# Designing a nanobody against a molybdopterin synthase subunit

The target is the molybdopterin synthase sulfur carrier subunit from Sphingomonadales.

Target sequence: MAIVDLVYFGHLREALGRDGERIDTPSHVLTIEDLLDWLAERGEPYHRLLADRGRVRAAVDRQHAGPDDSFFGAQEVALFPPPGAA

Starting nanobody, numbered sequentially along the chain: QVQLQESGGGLVQAGGSLRLSCAASGSISSIFEMDWDRQAPGKQRELVATISSGGRTYYADSVKGRFTISRDNAKNTVYLQMNSLKPEDTAVYYCNAIELLASRDVLDYWGQGTQVTVSS

Folding the sequences together gives this model.
Amino acid sequence: MAIVDLVYFGHLREALGRDGERIDTPSHVLTIEDLLDWLAERGEPYHRLLADRGRVRAAVDRQHAGPDDSFFGAQEVALFPPPGAA
Amino acid sequence: QVQLQESGGGLVQAGGSLRLSCAASGSISSIFEMDWDRQAPGKQRELVATISSGGRTYYADSVKGRFTISRDNAKNTVYLQMNSLKPEDTAVYYCNAIELLASRDVLDYWGQGTQVTVSS
């Protein structure tokens, strides 16, 4: 059983009303895609913010992580919005 | 603060190659990742390639095996090597950088864009 610190950035932090949370994920939640789906199942505002993978990026222990990457054994998973266009 | 300048775009025949450069001015030591995005007329901007501060790279499926992102830290420059170019690769290519702050704010920096046109 691994405890992971979620850290929310940008408008995700503002919309969720929290800087992060410490989570203990079920054993079947191993990839970033799994994590996003699991969080989105909480309902709003998680669902509208996290269900569309194109609207959120992730980092595992400060390294970019794609949807198929595992966060198993990580201390921190950061979620942040993709950059906007200037 | 970080300023980005792209170069290396142009007109090329299908099957050809181009190398895009993104020179960064200012300190990039706090930058979490740098990306190449592209936007064709009438289409949404799409992520092409990413390189994180630790050197990990990611690529969109449409460019895997053809494009390579790299970084020269001594020159504060990120490159996109584009091989086997196709007309579908025609777009304005943007360099961007993401800084994740301790305050949980996100700062993003964009270049002006460079046009890549691939003729059939």
């Amino acid at each position: 059983m691994a405890i992971v610190d979620l850290v929310y950035f940008g408008h995700l932090r503002e919309a969720l009303g929290r800087d992060g949370e410490r989570i203990d994920t079920p054993s079947h939640v191993l990839t970033i895609e799994d994590l996003l789906d699991w969080l989105a199942e909480r309902g709003e505002p998680y669902h509208r913010l996290l269900a569309d993978r194109g609207r959120v990026r992730a980092a595992v222990d400060r390294q970019h992580a794609g949807p198929d990457d595992s966060f198993f054994g990580a201390q921190e998973v950061a979620l942040f919005p993709p950059p906007g266009a200037a | 603060q970080v300023q980005l300048q792209e170069s290396g775009g142009g007109l090329v025949q299908a099957g050809g190659s181009l190398r895009l450069s993104c020179a960064a001015s200012g300190s990039i030591s706090s930058i979490f990742e740098m990306d190449w995005d592209r936007q064709a007329p009438g289409k949404q901007r799409e992520l092409v390639a990413t390189i994180s501060s630790g050197g990990r790279t990611y690529y969109a499926d449409s460019v895997k095996g053809r494009f390579t992102i790299s970084r020269d830290n001594a020159k504060n420059t990120v490159y996109l090597q584009m091989n086997s170019l196709k007309p579908e690769d025609t777009a304005v290519y943007y360099c961007n950088a993401i800084e994740l702050l301790a305050s949980r704010d996100v700062l993003d920096y964009w270049g002006q864009g460079t046009q890549v046109t691939v003729s059939s």

Every structure and binding outcome here comes from computation, and none has been measured.

## CDR2 near target His64

Problem: What does p.Ser52Ala do in the nanobody's CDR2?

Solution: It ranks about level with the parent, meaning the best design so far, and is not kept. Both side chains only graze target Gln63 and His64, so the hydroxyl appears to contribute little.

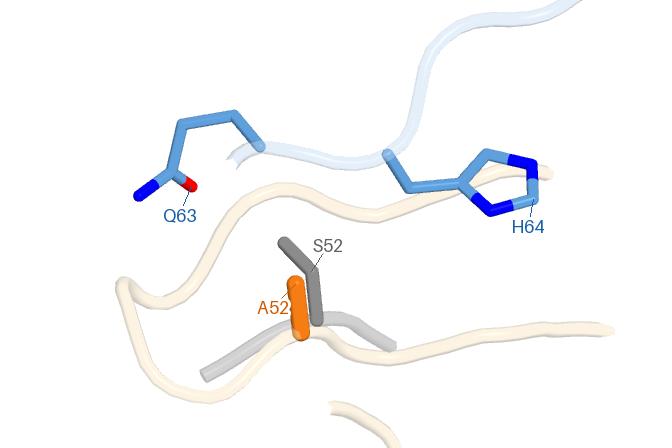
The p.Ser52Ala change beside target Gln63 and His64, with the old side chain gray, the new one orange and target residues blue. Here and below, any dashes link polar atoms that lie close in one sampled model; the discussion ignores those that don't recur across predictions.

Problem: How does p.Ser53Gly/p.Arg56His fare in the same loop?

Solution: Predicted affinity is essentially unchanged, and the parent stays. Gly53 gives up a faint contact with target Arg62. His56 packs against and hydrogen-bonds to target Gln63, which arginine only brushed, and binder Asp37 gains a salt bridge to target Arg57. These added contacts bring no net advantage.

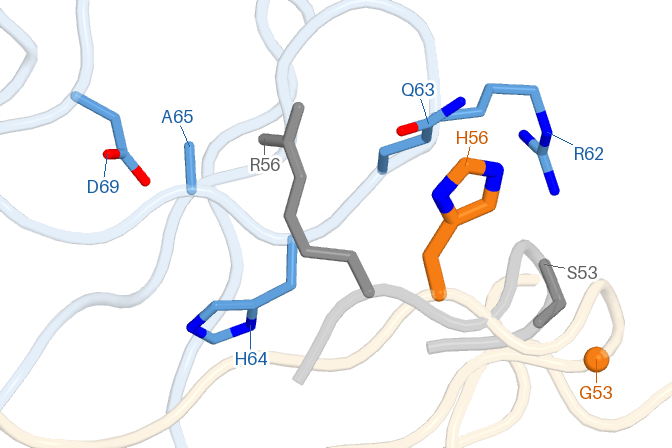
The p.Ser53Gly/p.Arg56His changes with target Arg62, Gln63, His64 and Asp69.

## CDR3 and CDR1 around target Phe9, Phe80 and Arg57

Problem: What follows from p.Leu100Trp/p.Arg104Val in CDR3?

Solution: Predicted affinity falls sharply, and the variant has no reliable placement on the target. In the parent, Leu100 rests against target Phe9 and Phe80, while Arg104 lies along target Val7, Phe9, Arg13 and Asp19 and makes a backbone hydrogen bond with Gly10. Tryptophan may be too bulky and valine too short, but this step cannot separate their effects.

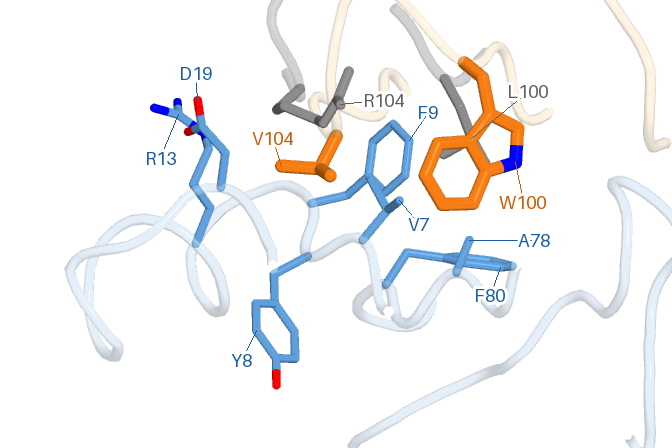
The p.Leu100Trp/p.Arg104Val variant overlaid on the parent's pose, with target Val7, Phe9, Arg13 and Phe80.

Problem: What does p.Leu100Tyr do alone?

Solution: It ranks far lower. Leucine's packing against target Phe9 and Phe80 gives way to an uncertain binding mode. Although aromatic rings often pack well together, this site may lack room for a large ring with a polar tip.

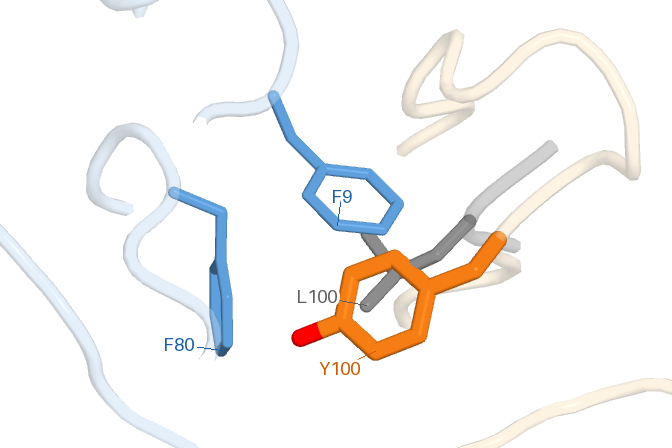
The p.Leu100Tyr change with target Phe9 and Phe80.

Problem: How does p.Glu33Asp/p.Ile98Leu, spanning CDR1 and CDR3, compare?

Solution: It is predicted to improve binding and becomes the parent. The shorter Asp33 keeps the salt bridge to target Arg57 and the hydrogen bond to His64. Leu98 retains isoleucine's contact with target Pro83 and also reaches Phe80.

Packing against target His64 shifts from binder positions 33 and 50 to Phe32 and Ser52. Binder Arg104 gains a hydrogen bond to the backbone of target Asp19, and binder Asp105 no longer sits near the like-charged target Glu14. A better overall fit is plausible, though neither change can be credited alone.

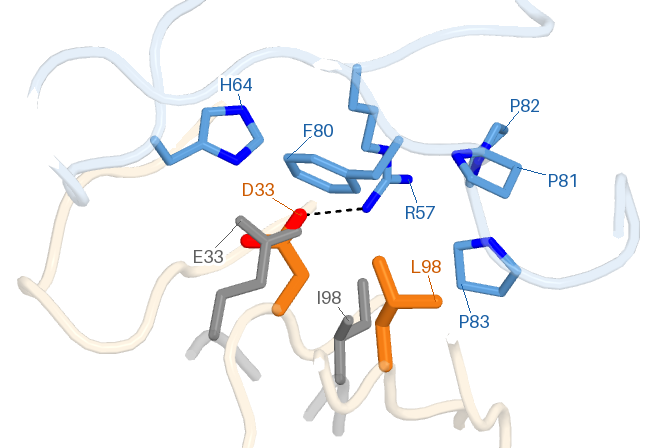
The p.Glu33Asp/p.Ile98Leu changes with target Arg57, His64, Phe80 and Pro83.

Problem: What happens with a smaller CDR3 side chain, p.Leu100Ala?

Solution: It greatly underperforms in silico, yielding no dependable complex. Alanine probably cannot span target Phe9 and Phe80 as leucine does. Together with the tyrosine result, this suggests a need for a particular size and shape.

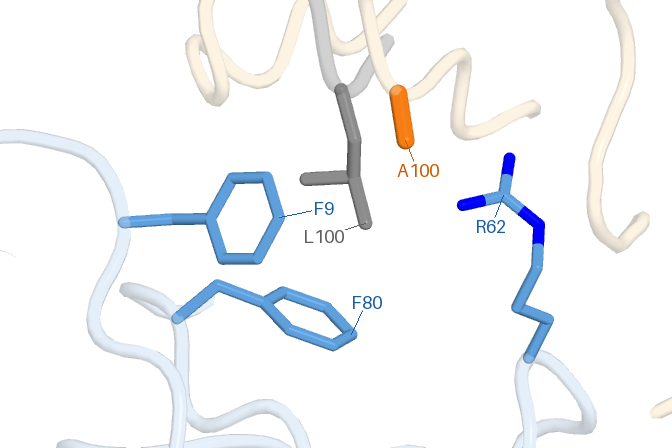
The p.Leu100Ala change with target Phe9, Arg62 and Phe80.

Problem: What is the effect of p.Arg104Tyr/p.Val106Ser, further along CDR3?

Solution: The pair is predicted to impair binding severely, and its pose is unresolved. Both original residues cover target Phe9, with Arg104 also meeting target Val7 and Arg13, and Val106 meeting target Pro81. A rigid ring may not follow arginine's path, and serine offers less nonpolar surface. Either could be responsible.

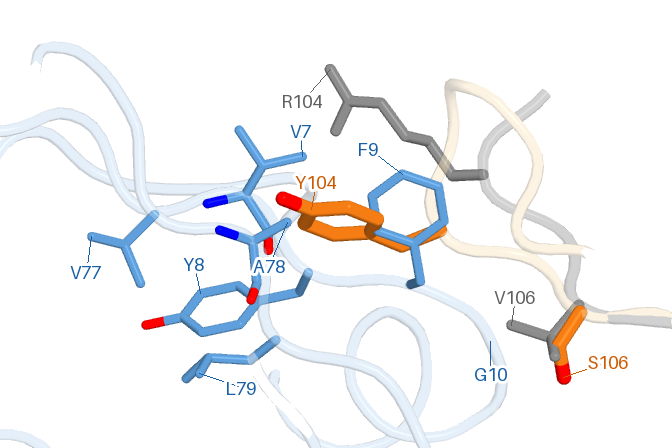
The p.Arg104Tyr/p.Val106Ser variant overlaid on the parent's pose, with target Val7, Tyr8, Phe9 and Gly10.

Problem: Where does the CDR3 pair p.Leu98Met/p.Leu101Tyr rank?

Solution: It ranks lower, so the parent stays. Met98 keeps leucine's contacts with target Phe80 and Pro83 and adds Pro82. Tyr101 packs against target Phe9 and Arg62, where leucine only skimmed Phe9. The broader contacts do not explain the decline.

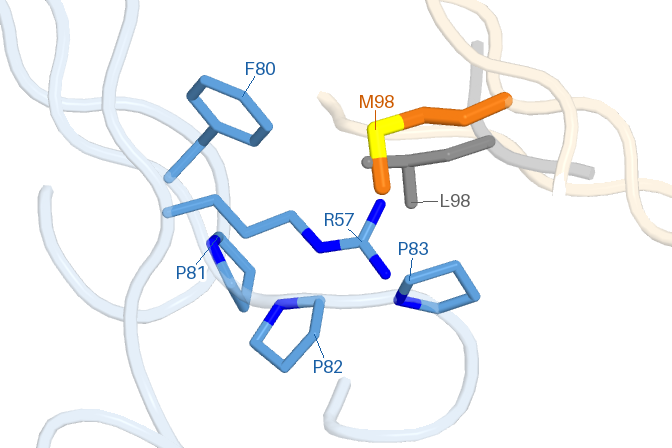
The p.Leu98Met change with target Phe80, Pro82 and Pro83.

Problem: What comes of p.Leu98Gly/p.Asp108Asn, at opposite ends of CDR3?

Solution: Predicted affinity falls steeply, with no trustworthy pose. Glycine removes the side chain that covered target Phe80 and Pro83 and may loosen the loop. Asparagine neutralizes a residue that lay against target Pro83 and hydrogen-bonded to the Gly84 backbone. Their separate costs are unknown.

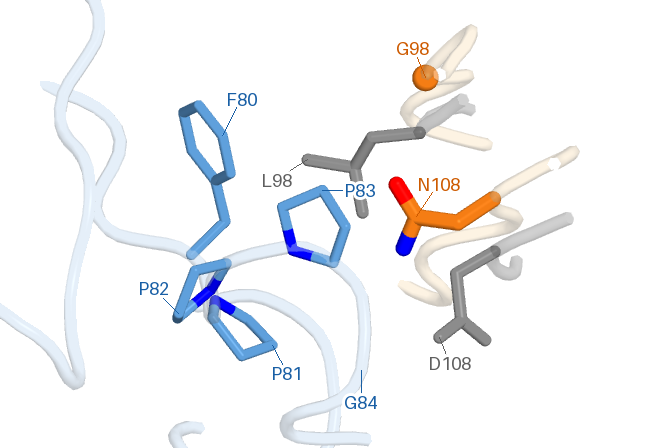
The p.Leu98Gly/p.Asp108Asn changes with target Phe80, Pro83 and Gly84.

Problem: How does CDR3 respond to p.Asp105Ala?

Solution: The variant underperforms in silico. The salt bridge to target Arg13 disappears, leaving alanine in glancing contact with target Phe9, and binder Ser52 stops packing against target His64. The lost charge pair is the likeliest cause.

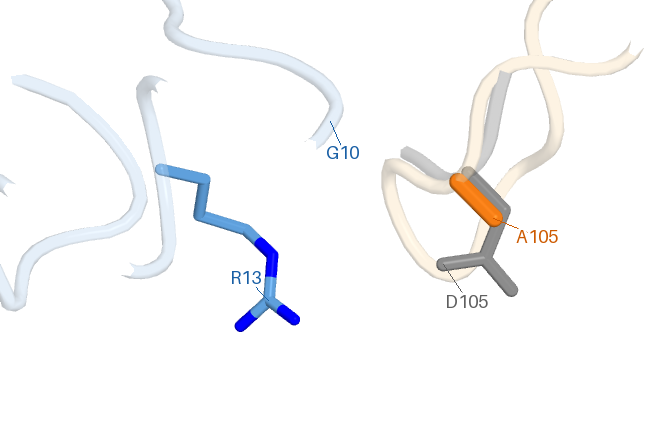
The p.Asp105Ala change with target Gly10 and Arg13.

## CDR2 and the acidic positions of the other loops

Problem: What results from p.Arg56Lys/p.Asp108Glu, in CDR2 and CDR3?

Solution: Predicted affinity rises, and both changes are carried forward. In the current parent, Arg56 forms a salt bridge with target Asp69 and a hydrogen bond to the His64 backbone, and lysine keeps only the bridge. Glu108, like aspartate, contacts target Pro83 and hydrogen-bonds to the Gly84 backbone. No new contact explains the gain, though the same charges may now sit more comfortably.

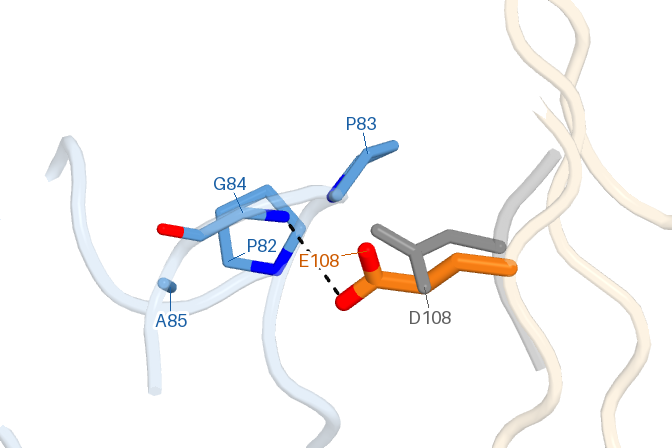
The p.Asp108Glu change with target Pro82, Pro83, Gly84 and Ala85.

Problem: How does p.Asp35Asn/p.Val106Lys, in CDR1 and CDR3, perform?

Solution: It ranks far below the parent and cannot be placed with confidence. Asn35 lacks the charge that paired with target Arg57, while Lys106 brings a charge to where valine met the nonpolar target Phe9 and Pro81. Either mismatch could account for the result.

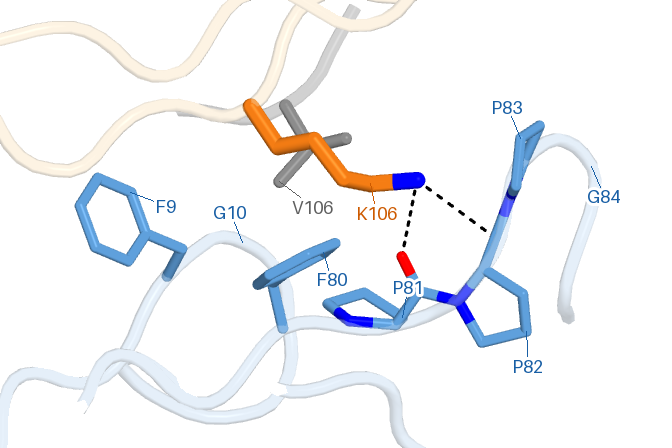
The p.Val106Lys change with target Phe9, Phe80 and Pro81.

Problem: What does p.Tyr58Lys do in CDR2?

Solution: It is predicted to impair binding greatly, leaving the orientation uncertain. Tyrosine lay across target His64 and Gly66 and hydrogen-bonded to the latter's backbone. A flexible, charged lysine is probably a poor substitute for that flat ring.

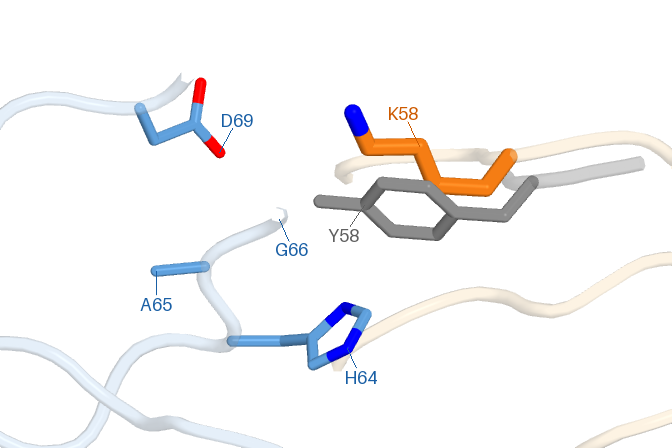
The p.Tyr58Lys change with target His64, Ala65, Gly66 and Asp69.

Problem: What about p.Thr50Pro, at the start of CDR2?

Solution: The variant ranks much lower. Proline packs against target His64, whereas threonine only brushed it and Arg57. Binder Leu47 and Ser52 gain contacts with target Arg57 and Gln63, respectively. However, binder Phe32 leaves target His64, binder Leu98 leaves target Pro82, and binder Tyr58 loses its hydrogen bond to target Gly66. Proline, which lacks a backbone NH, may distort the strand supporting the loop.

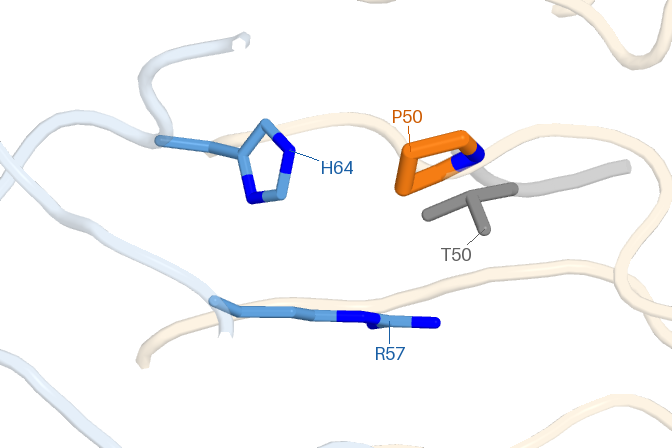
The p.Thr50Pro change with target Arg57 and His64.

## The base and tip of CDR3, and neighboring CDR1

Problem: What follows from p.Asn96Ser, at the base of CDR3?

Solution: It outperforms the parent in silico and replaces it. Serine still sits against target Pro83. Binder Thr50 gains a hydrogen bond to target Arg57, while binder Leu98 loses contact with target Pro82. The smaller side chain may let its neighbors settle around the arginine.

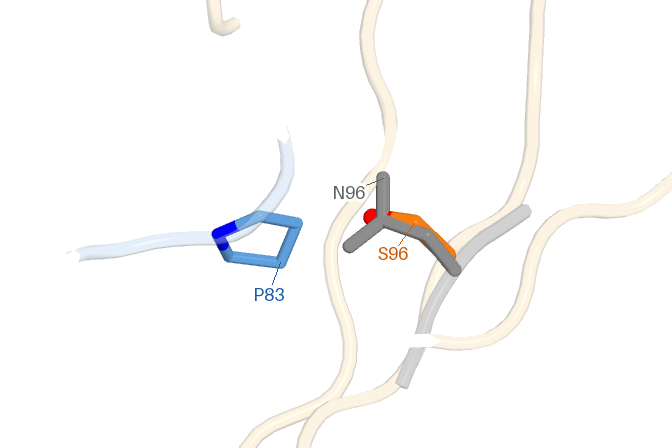
The p.Asn96Ser change with target Pro83.

Problem: How does p.Ala102Pro fare in the middle of CDR3?

Solution: Predicted affinity holds about steady, and the change is not adopted. Neither residue makes lasting contact with the target, and the loop seems to accommodate proline here.

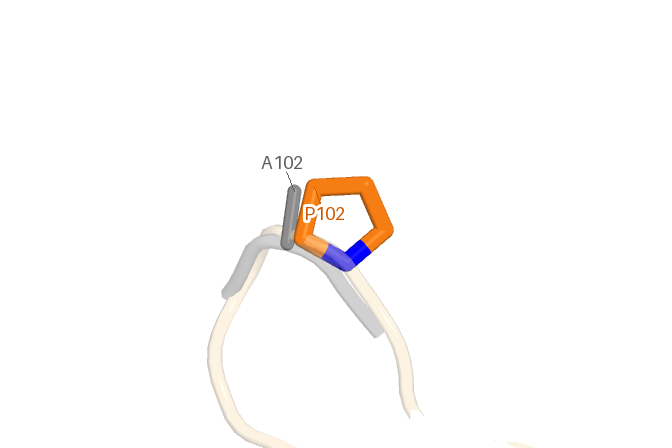
The p.Ala102Pro change, with no target residue near enough to draw.

Problem: What is the effect of p.Asp35Gln/p.Leu100Val, in CDR1 and CDR3?

Solution: Predicted affinity falls a long way, and no convincing complex emerges. Neutral glutamine cannot reproduce the salt bridge to target Arg57, and valine may fall short of target Phe9 and Phe80. Both readings fit earlier steps, but neither is isolated here.

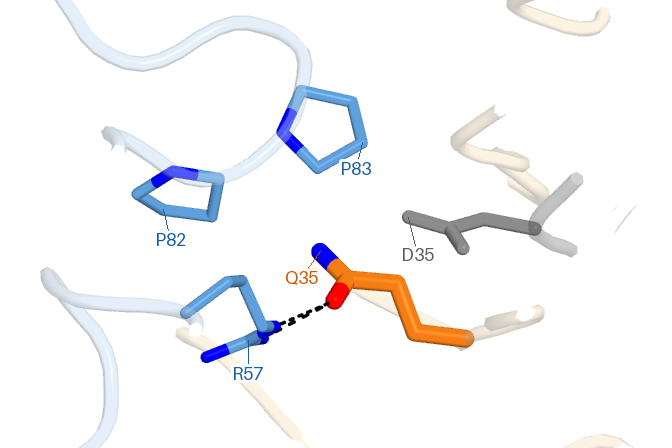
The p.Asp35Gln change with target Arg57, Pro82 and Pro83.

Problem: Where does p.Asp105Tyr in CDR3 rank?

Solution: It ranks far lower, without a well-defined pose. Like alanine, tyrosine forfeits the salt bridge to target Arg13. Its bulk may also disturb the loop, which could explain the larger penalty.

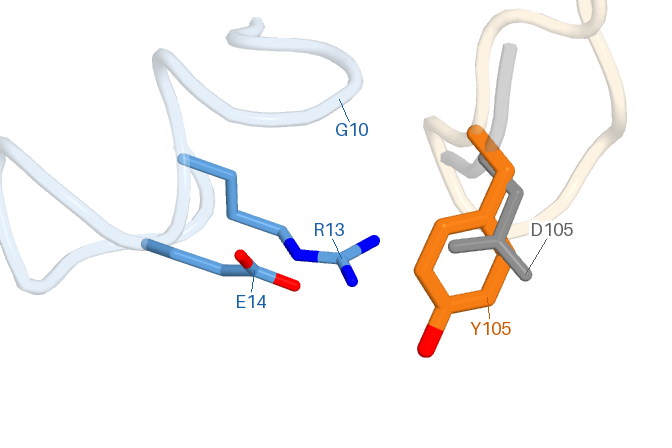
The p.Asp105Tyr variant overlaid on the parent's pose, with target Gly10, Arg13 and Glu14.

Problem: What does p.Phe32Ile/p.Asp35Glu do in CDR1?

Solution: It underperforms in silico by a wide margin. Binder Phe32 covered target Ala59, Arg62, Gln63, His64 and Phe80, of which isoleucine reaches only Arg62. Glu35 preserves the salt bridge to target Arg57 and touches Pro83, but binder Thr50 loses its hydrogen bond to that arginine. The missing ring, the longer acid or both may be at fault.

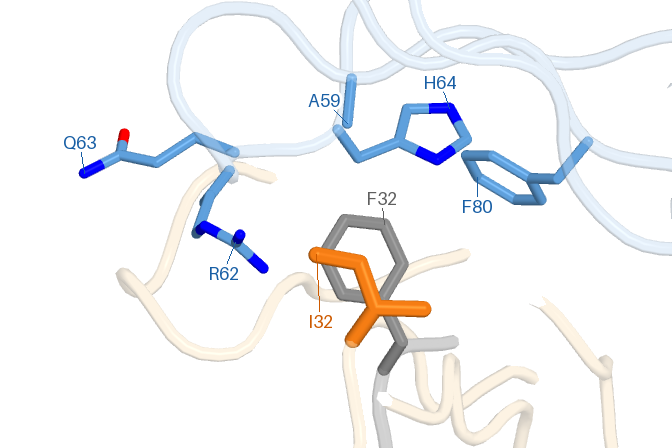
The p.Phe32Ile change with target Ala59, Arg62, Gln63, His64 and Phe80.

## The whole interface

The best design carries p.Glu33Asp/p.Arg56Lys/p.Asn96Ser/p.Ile98Leu/p.Asp108Glu. It ranks far higher than the starting nanobody, and its interface is predicted with moderate confidence.

Final sequence: QVQLQESGGGLVQAGGSLRLSCAASGSISSIFDMDWDRQAPGKQRELVATISSGGKTYYADSVKGRFTISRDNAKNTVYLQMNSLKPEDTAVYYCSALELLASRDVLEYWGQGTQVTVSS

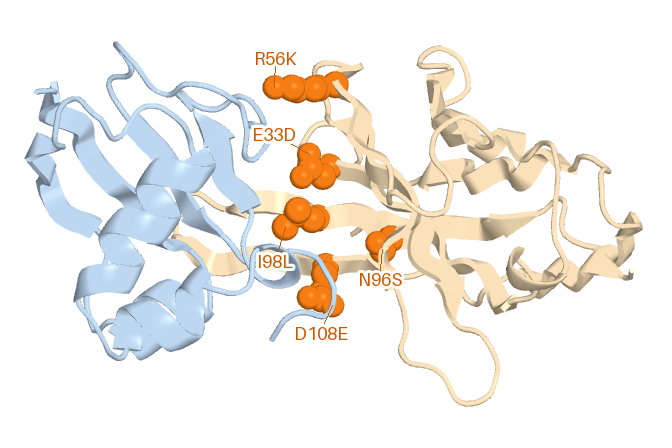
The final complex, with the target pale blue, the binder pale orange and side chains that differ from the start as orange spheres.

The predictions favor closely fitted nonpolar side chains over target Phe9, Phe80, Pro81 and Pro83, supplied by binder Phe32, Leu98, Leu100 and Val106. The evidence is clearest for Leu100, where both larger and smaller replacements rank far lower. Binder Arg104 adds packing and a backbone bond to target Gly10, while binder Ser96, Glu108 and Trp110 surround target Pro83.

They also favor complementary charges: short acids at binder positions 33 and 35 for target Arg57, Asp105 for target Arg13, and Lys56 for target Asp69. Tyrosine is preferred to lysine at binder position 58, although it is not among the final model's steady contacts.

On these predictions, it is best to avoid resizing binder Leu100, removing the acids that face target arginines, or placing proline at position 50. Polar residues at 106 are suspect too, though tried only in pairs. The predicted gains come from modest changes in length and shape that preserve chemistry, and extra contacts alone do not ensure a higher rank.